# Fitting an antibody Fv to a nucleotidyltransferase

The surface this antibody covers on its target, a nucleotidyltransferase, consists of helices and an adjoining loop. The helices present mostly charged and polar side chains, while the loop carries a cluster of aromatic rings.

Target sequence: MKEDSVYLNHILDSIKNVFSDTKNFTLEKFLGNRQVKDAVTRNVEIIGEAVKRLSKETQQDYSDVPWQKIARTRDMLIHHYFDVDDQQLWKIVEDDLPKLKVSIEKILNKNI

Starting Fv: VH: QVQLVQSGAEVKKPGSSVKVSCKASGGTYDYDVASWVRQAPGQGLEWMGGILADYGLTNYAQKFQGRVTITADESTSTAYMELSSLRSEDTAVYYCARSSVDGDLFVFAYWGRGTLVTVSS VL: DIQMTQSPSTLSASVGDRVTITCRASEGVDDYLAWYQQKPGKAPKLLIYKASNLQSGVPSRFSGSRSGTEFTLTISSLQPDDFATYYCQQTYKSPITFGGGTKVEIK

Modelled complex:
């Protein structure tokens, strides 16, 4: 419980880092910027690791969050099991991370 | 309880191809890797490759690169493995396998019963 | 490729014995190692994941441990149901590789 808050805040901070690094980016600009791609990749890895450390109770209580997809994305990036292309990484930034941010904020606020 | 149901045994001639199916039922397979592992008679387990269907990503063991194709149909929750240019040494039981929600991508908590493929003249 | 060397290839033991099977990785795999049990004519069954975590529904007489690149599966008190072949598997990097197996025979 107490440790879950630490990991939830790590997720939130890493999402904020990605949004800061990709501010005003398009897909075309992202594809052309190796430093931003590397920073996004690293933050997505951090998010997935933090998800793996969340308690089963929290994951079950908020089962509408795709915890397994998030953890799988980290495994995919760290071990290079698959050739993840930059367009898929951009979809994570554009589509998945905003939804995750909202969900994490709800979890943190609900436990006031 | 996830169940993996594989297509039936096949007898093939050298030089032909085989396509084995693996249908998942009784759970969700979102964001899981569907893998194929084979076992020749009296031998150990050999990973052939896998697919992460949500991303359309495949990875093949180099030994099978160019002969194996792994696909998935998410609408039917079915994975497929096709092995071409069959040889007698491809005679084996072919298993489909999937990871658990709490495991790593290649920690196989769920296995099909296996499909015997016999390659003979 | 990461080679997984299992020993022994075969062992004979009596019911009640403590059984130890070892698996050595040719390079570092962190804790990314799993153990499987396979009976004749059946698919493998997951016993242990992440080196030491017991899979749900697996009896507590099974345990796993790690020392560097050497991994151990222990059966604290062998039961008749434990007659099988056991495989280790590294999940650290592609290609995913298995050990050669250890056949446990009841004396």
């Amino acid at each position: 419980m107490k440790e879950d808050s630490v990991y939830l805040n790590h997720i939130l901070d890493s999402i904020k880092n990605v949004f800061s690094d990709t501010k005003n980016f398009t897909l075309e600009k992202f594809l052309g910027n190796r430093q931003v791609k590397d920073a996004v990749t690293r933050n997505v890895e951090i998010i997935g690791e933090a998800v793996k450390r969340l308690s089963k109770e929290t994951q079950q209580d908020y089962s509408d969050v795709p915890w397994q997809k998030i953890a799988r994305t980290r495994d995919m990036l760290i071990h290079h099991y698959f050739d993840v292309d930059d367009q898929q990484l951009w979809k994570i930034v554009e589509d998945d991370l905003p939804k995750l941010k909202v969900s994490i904020e709800k979890i943190l606020n609900k436990n006031i | 309880q996830v169940q993996l149901v594989q297509s039936g045994a096949e007898v093939k001639k050298p030089g032909s191809s085989v396509k084995v199916s693996c249908k998942a039922s009784g759970g969700t397979y979102d964001y899981d890797v569907a893998s194929w592992v084979r076992q020749a008679p009296g031998q150990g387990l050999e990973w052939m490759g896998g697919i992460l269907a949500d991303y359309g990503l495949t990875n093949y063991a180099q030994k099978f690169q160019g002969r194996v194709t792994i696909t998935a149909d998410e609408s039917t929750s079915t994975a497929y493995m096709e092995l071409s240019s069959l040889r007698s040494e491809d005679t084996a039981v072919y298993y489909c396998a999937r990871s658990s929600v709490d495991g790593d991508l290649f920690v196989f908590a769920y296995w099909g019963r296996g499909t015997l493929v016999t390659v003979s003249s | 490729d990461i080679q997984m060397t299992q020993s022994p290839s075969t062992l004979s033991a009596s019911v009640g014995d403590r059984v130890t099977i070892t698996c050595r990785a040719s390079e570092g795999v962190d804790d990314y190692l799993a153990w499987y049990q396979q009976k004749p004519g059946k698919a493998p069954k997951l016993l242990i994941y992440k080196a030491s975590n017991l899979q749900s529904g697996v009896p507590s007489r099974f345990s796993g441990s790690r020392s560097g690149t050497e991994f151990t599966l222990t059966i604290s008190s062998l039961q008749p149901d434990d007659f099988a072949t056991y495989y280790c598997q590294q999940t650290y990097k592609s290609p995913i590789t298995f050990g050669g197996g250890t056949k446990v025979e009841i004396k």

Numbering runs sequentially along each chain. Antibody residues are marked heavy or light, and unmarked residues belong to the target. All structures and effects described here come from a prediction model, with no binding measured.

At the start, heavy CDR-H1 and CDR-H3 surround helical R72, CDR-H2 covers M76 and F82, and the light chain meets H79 and Y81 in the loop. Each variant is built from, and compared with, the best design so far, called the reference.

## Heavy S99->D / light T91->Y

Heavy S99 in CDR-H3 hydrogen-bonds to R72, and light T91 in CDR-L3 bonds to Y81 through its backbone. Predicted affinity increases, and this variant becomes the reference.

Heavy D99 forms a salt bridge with R72, while light Y91 keeps the backbone bond. Giving the arginine a charged partner is the likelier source of the gain, although the mutations are not separated.

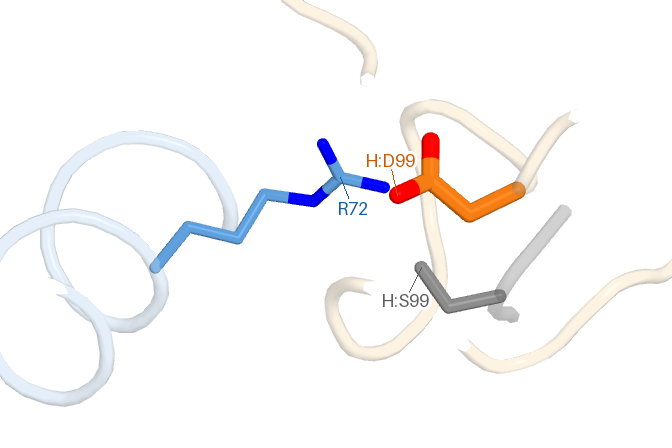
Heavy S99->D beside R72, with the old side chain gray, the new one orange and the target's residues blue. These views use one predicted model apiece and draw its polar contacts as dashes; the description keeps to bonds found in a majority of the models.

## Heavy D32->W / heavy D104->Y

In the reference, heavy D32 in CDR-H1 only grazes R72, and heavy D104 in CDR-H3 lies near the like-charged D75. The variant ranks lower.

Heavy W32 packs against K69 and R72, but heavy Y104 makes little contact. Heavy Y31 loses its hold on K69 and R72, and the heavy D99 salt bridge disappears. The added bulk may displace better interactions around the arginine.

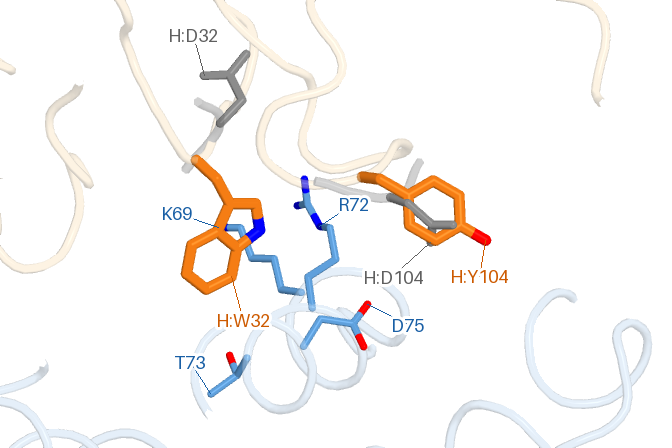
Heavy D32->W / heavy D104->Y with K69, R72, T73 and D75.

## Heavy N59->G / heavy D104->L / light S94->L

Heavy N59 in CDR-H2 hydrogen-bonds to the Y81 backbone and rests on F82. Heavy D104 neighbors D75, and light S94 brushes H79, H80 and Y81. Predicted affinity decreases.

The model cannot place this variant with confidence. Glycine has no side chain to make the asparagine's bond, but either leucine could also be responsible.

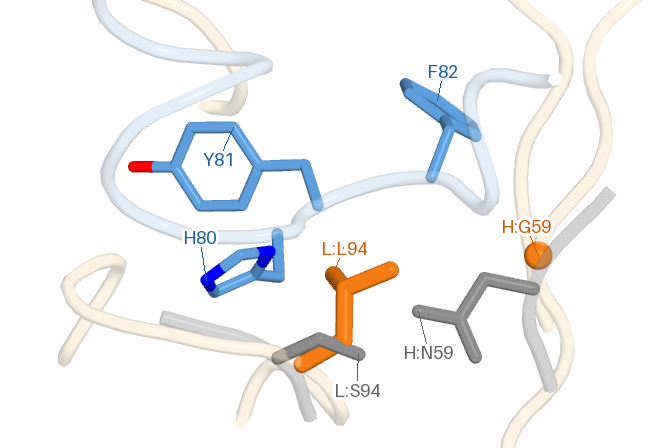
Heavy N59->G / light S94->L near H80, Y81 and F82.

## Light Y92->A

Light Y92 in CDR-L3 lays its ring against H79 and also bonds to it through the backbone. With alanine, the design ranks lower.

The backbone bond survives and the packing does not. New heavy-chain salt bridges to K69 and R72 fail to compensate, suggesting that a methyl group is too small here.

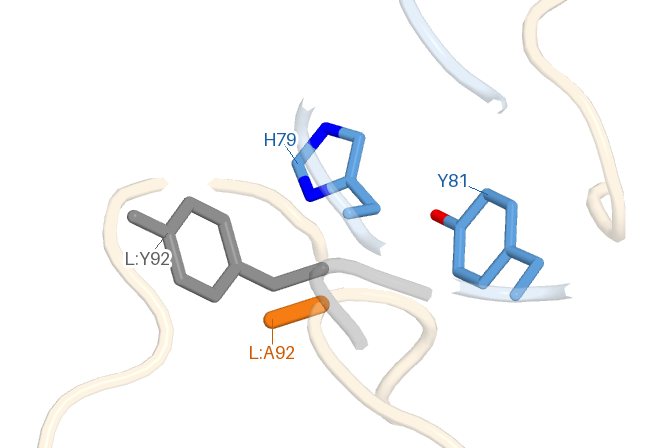
Light Y92->A beside H79 and Y81.

## Heavy N59->L / heavy S100->Q / light K93->S

Heavy N59 engages Y81 and F82, the heavy S100 backbone bonds to R72, and light K93 lightly touches H79 and Y81. Together, these mutations decrease predicted affinity.

No reliable pose emerges. Leucine resembles asparagine in size but cannot hydrogen-bond through its side chain, which is one possible cause.

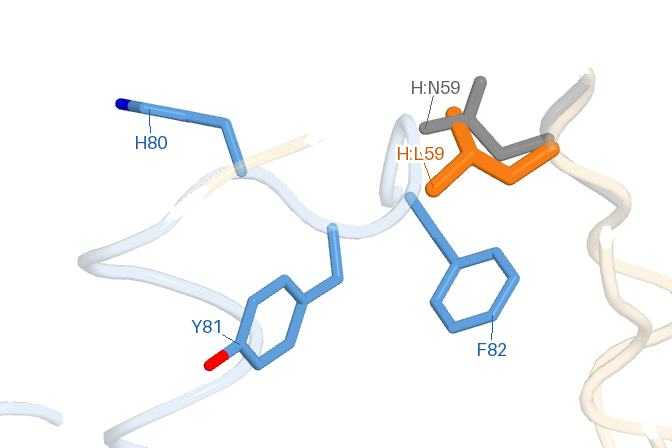
Heavy N59->L with H80, Y81 and F82, the variant overlaid on the earlier design's pose.

## Heavy N59->Y / heavy D104->H / heavy F106->V

Heavy N59 and heavy F106 in CDR-H3 both contact Y81 and F82, while heavy D104 sits by D75. The variant ranks below the reference.

Its placement is uncertain. Tyrosine may be too long to reproduce the asparagine's bond, and valine offers the aromatic loop less surface than phenylalanine, but no single mutation can be blamed.

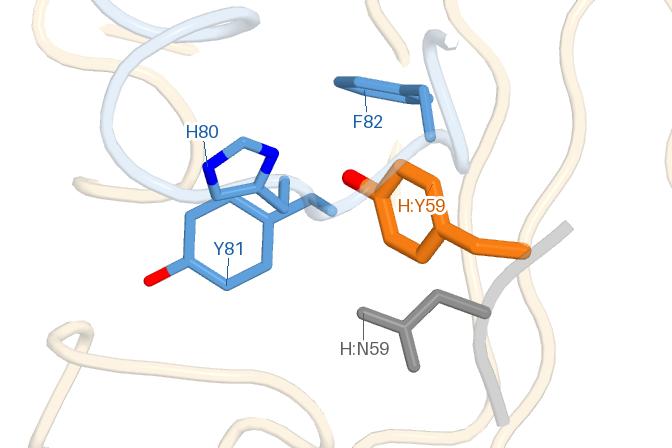
Heavy N59->Y near H80, Y81 and F82.

## Heavy Y55->F / heavy L105->P

Heavy Y55 in CDR-H2 contacts Q88 by packing and a backbone bond. Heavy L105 in CDR-H3 lies against R72, M76 and Y81. Predicted affinity is essentially unchanged, so the reference stays.

Heavy F55 now rests on K69, and heavy P105 on D75 and Y81. Heavy L52 picks up M76 and heavy V101 reaches Q68, so the contacts seem to be redistributed without net gain.

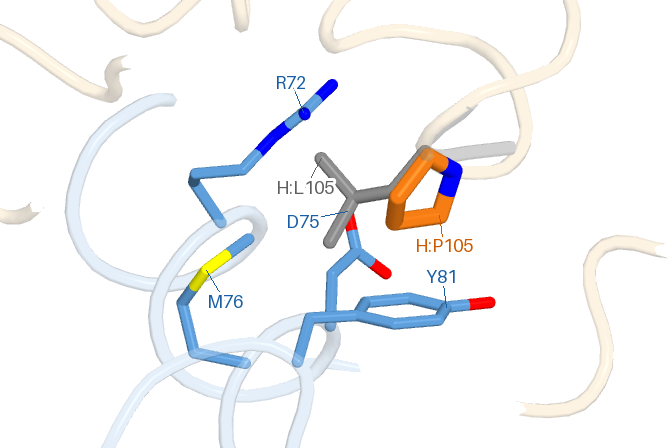
Heavy L105->P with R72, D75, M76 and Y81, the old binder overlaid on the new pose.

## Heavy Y55->Q / light Y91->Q

Heavy Y55 leans on Q88, and light Y91 makes a backbone bond to Y81. The variant ranks about level with the reference and is not kept.

Heavy Q55 scarcely reaches Q88, while light Q91 preserves the backbone bond. Heavy L52 gains M76 and light Y32 bonds to H79, perhaps offsetting the loss. Neither replaced ring appears essential in this setting.

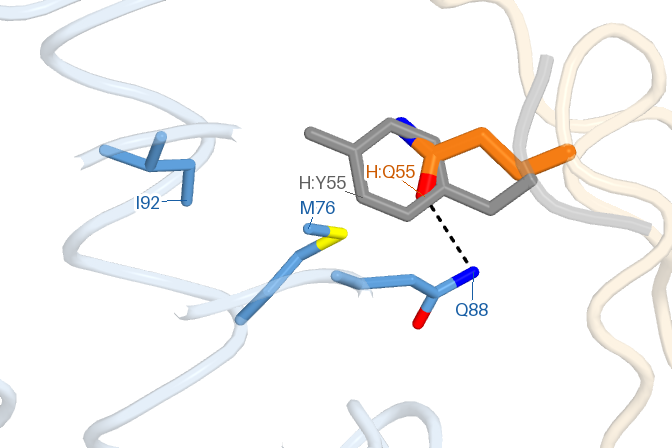
Heavy Y55->Q near M76, Q88 and I92.

## Heavy D99->Q / light Y32->D / light K50->R

Heavy D99 pairs with R72. Light Y32 in CDR-L1 bonds to K52 and D75 and packs against H79, while light K50 in CDR-L2 sits near the like-charged K52. Predicted affinity decreases.

Heavy Q99 touches R72 without a salt bridge, though heavy D32 forms one. Light D32 barely reaches H79, and light R50 finds no consistent partner. Losing both the original charge pair and the tyrosine's contacts plausibly explains the decline.

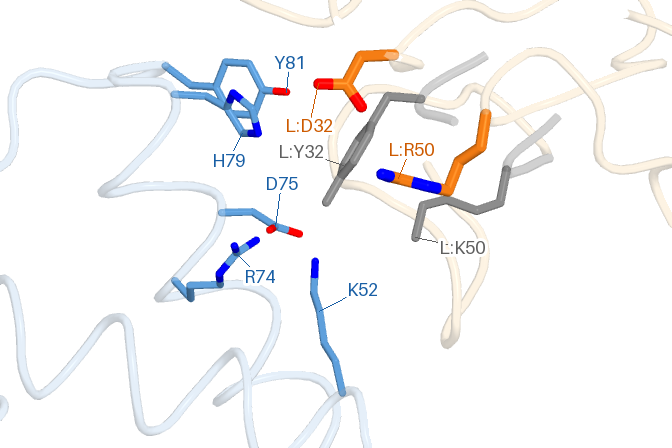
Light Y32->D / light K50->R with K52, R74, D75, H79 and Y81.

## Heavy Y31->I

Heavy Y31 in CDR-H1 packs against K69, and its backbone bonds to R72. Isoleucine here ranks lower.

The model no longer settles on a pose. A short, branched side chain may fail to cover the lysine or may alter the CDR's shape, but no dependable contacts are available to tell which.

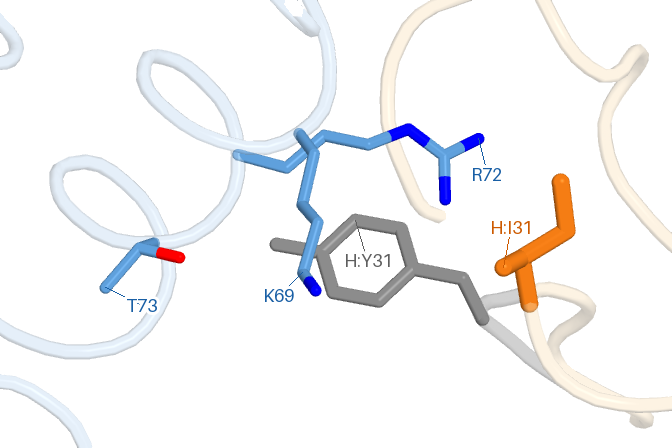
Heavy Y31->I with K69, R72 and T73, the variant overlaid on the earlier design's pose.

## Heavy L52->F / light Y92->M / light S94->V

Heavy L52 in CDR-H2 rests on F82, light Y92 packs against and bonds to H79, and light S94 skims the loop. The combination ranks higher and becomes the reference.

Heavy F52 spans M76 and F82, and light V94 packs against Y81. Light M92 retains only the backbone bond to H79, as alanine did, so that ring can be given up in this combination. Fuller coverage of the hydrophobic patch probably supplies the gain, though individual shares are unknown.

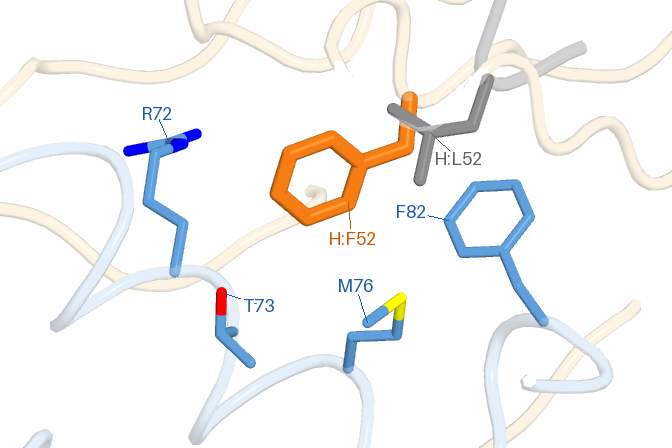
Heavy L52->F with R72, T73, M76 and F82.

## Heavy G50->Q / heavy Y55->R / heavy L57->V

In CDR-H2, heavy G50 grazes F82 and heavy L57 packs against it. Heavy Y55 now covers K69, T73, M76 and Q88, with a hydrogen bond to T73. Predicted affinity decreases sharply.

There is no trustworthy pose. Arginine could be repelled by K69, glutamine could crowd F82, and valine could fall short of it.

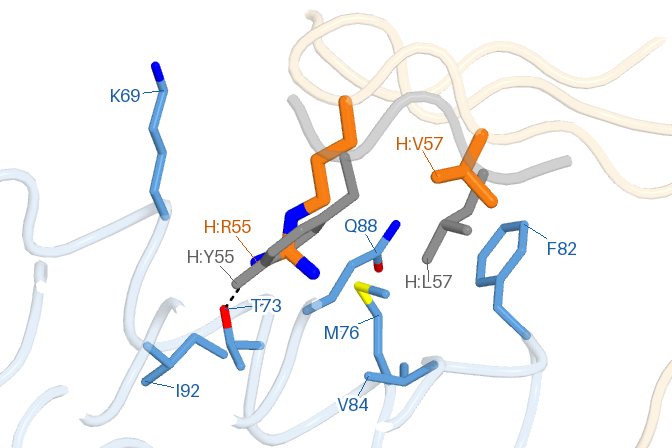
Heavy Y55->R / heavy L57->V with K69, T73, M76, F82, V84, Q88 and I92.

## Heavy L57->I / heavy N59->S

Both original residues touch F82, and heavy N59 also bonds to the Y81 backbone. This pair ranks lower.

Heavy S59 keeps the asparagine's interactions, and heavy I57 reaches M76 and Q88 as well as F82. The contacts do not explain the decline.

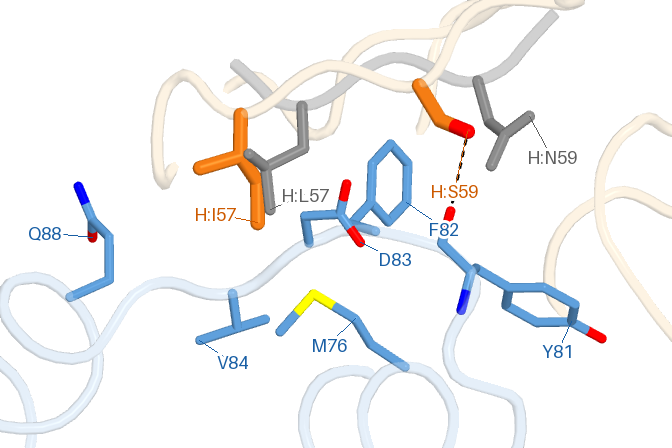
Heavy L57->I / heavy N59->S with M76, Y81, F82, D83, V84 and Q88.

## Heavy G50->I / heavy D104->G

Heavy G50 is barely in contact with F82. Heavy D104 forms a salt bridge with K52 in this reference but remains close to D75. Predicted affinity increases, and both mutations are carried forward.

Heavy I50 packs against F82, and heavy G104 only brushes D75. Heavy V33 shifts from F82 to R72, and backbone bonds from CDR-H3 to R72 are lost. Either the new packing or relief of charge repulsion could account for the gain.

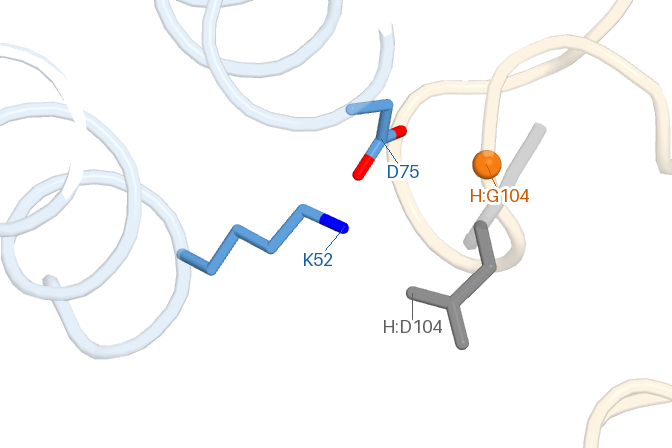
Heavy D104->G beside K52 and D75.

## Heavy V101->S / heavy L105->H

In CDR-H3, heavy V101 rests on Q68. Heavy L105 packs against R72, D75 and Y81, with a backbone bond to D75. The variant ranks far lower.

The model finds no convincing placement. Both mutations replace nonpolar side chains with polar ones. Since proline was tolerated at heavy 105 in another pairing, polarity may matter more than leucine's exact shape.

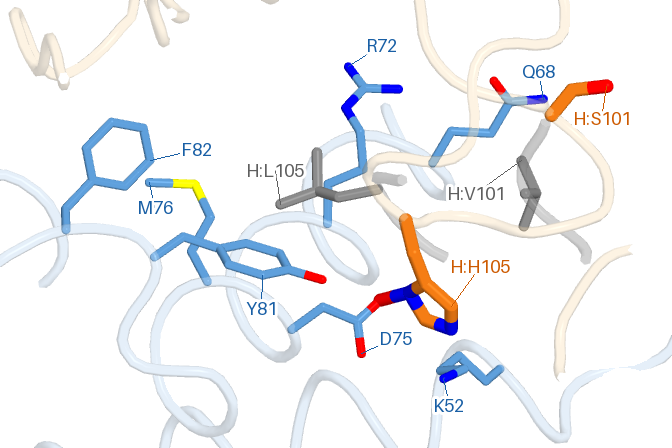
Heavy V101->S / heavy L105->H with K52, Q68, R72, D75, M76, Y81 and F82.

## Heavy I50->G

Heavy I50 packs against F82, and this mutation restores the original glycine. Predicted affinity increases, making this variant the reference.

Heavy G50 hardly touches F82, but heavy F106 now packs there and heavy D32 forms a salt bridge with R72. Isoleucine may have obstructed a better arrangement. The reversal also isolates heavy D104->G as the helpful half of the earlier pair. Glycine probably removes repulsion from D75 without the bulk of tyrosine, leucine or histidine, which all appeared in lower-ranking variants.

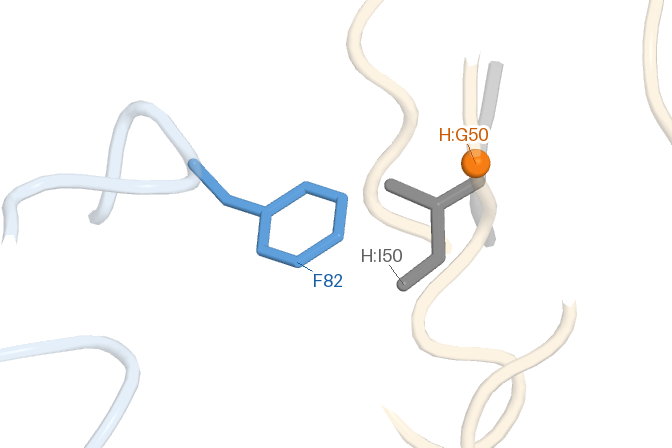
Heavy I50->G beside F82.

## What the target wants from a binder

The best design carries heavy L52->F / heavy S99->D / heavy D104->G / light T91->Y / light Y92->M / light S94->V. It ranks far higher than the start, and its interface is predicted with confidence.

Final Fv: VH: QVQLVQSGAEVKKPGSSVKVSCKASGGTYDYDVASWVRQAPGQGLEWMGGIFADYGLTNYAQKFQGRVTITADESTSTAYMELSSLRSEDTAVYYCARDSVDGGLFVFAYWGRGTLVTVSS VL: DIQMTQSPSTLSASVGDRVTITCRASEGVDDYLAWYQQKPGKAPKLLIYKASNLQSGVPSRFSGSRSGTEFTLTISSLQPDDFATYYCQQYMKVPITFGGGTKVEIK

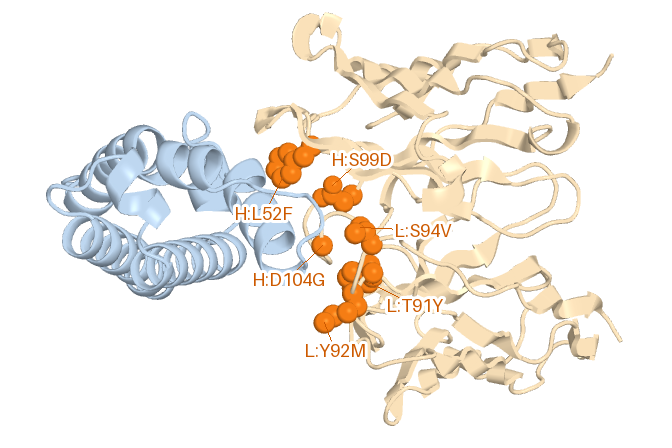
The whole final complex, with the target pale blue, the binder pale orange and side chains that differ from the start as orange spheres.

On the helices, the predictions favor acidic partners for basic residues: heavy D32 and D99 for R72, heavy D54 for K69, and heavy D102 for K56. Beside D75 they favor glycine at heavy 104, even at the cost of a salt bridge to K52.

Across M76, Y81 and F82, they favor hydrophobic coverage from heavy F52, L57, L105 and F106 and light V94. Heavy N59 supplies a polar link to the Y81 backbone, and every variant replacing it ranks lower, though always alongside other mutations. Light Y32 covers H79, while light 91 and 92 hold the loop through backbone bonds that survive side-chain changes.

The predictions disfavor isoleucine at heavy 31 or 50 and alanine at light 92. Less certainly, because the evidence comes from combined mutations, they disfavor bulk at heavy 32 and 104, positive charge at heavy 55, and polar residues at heavy 101 and 105.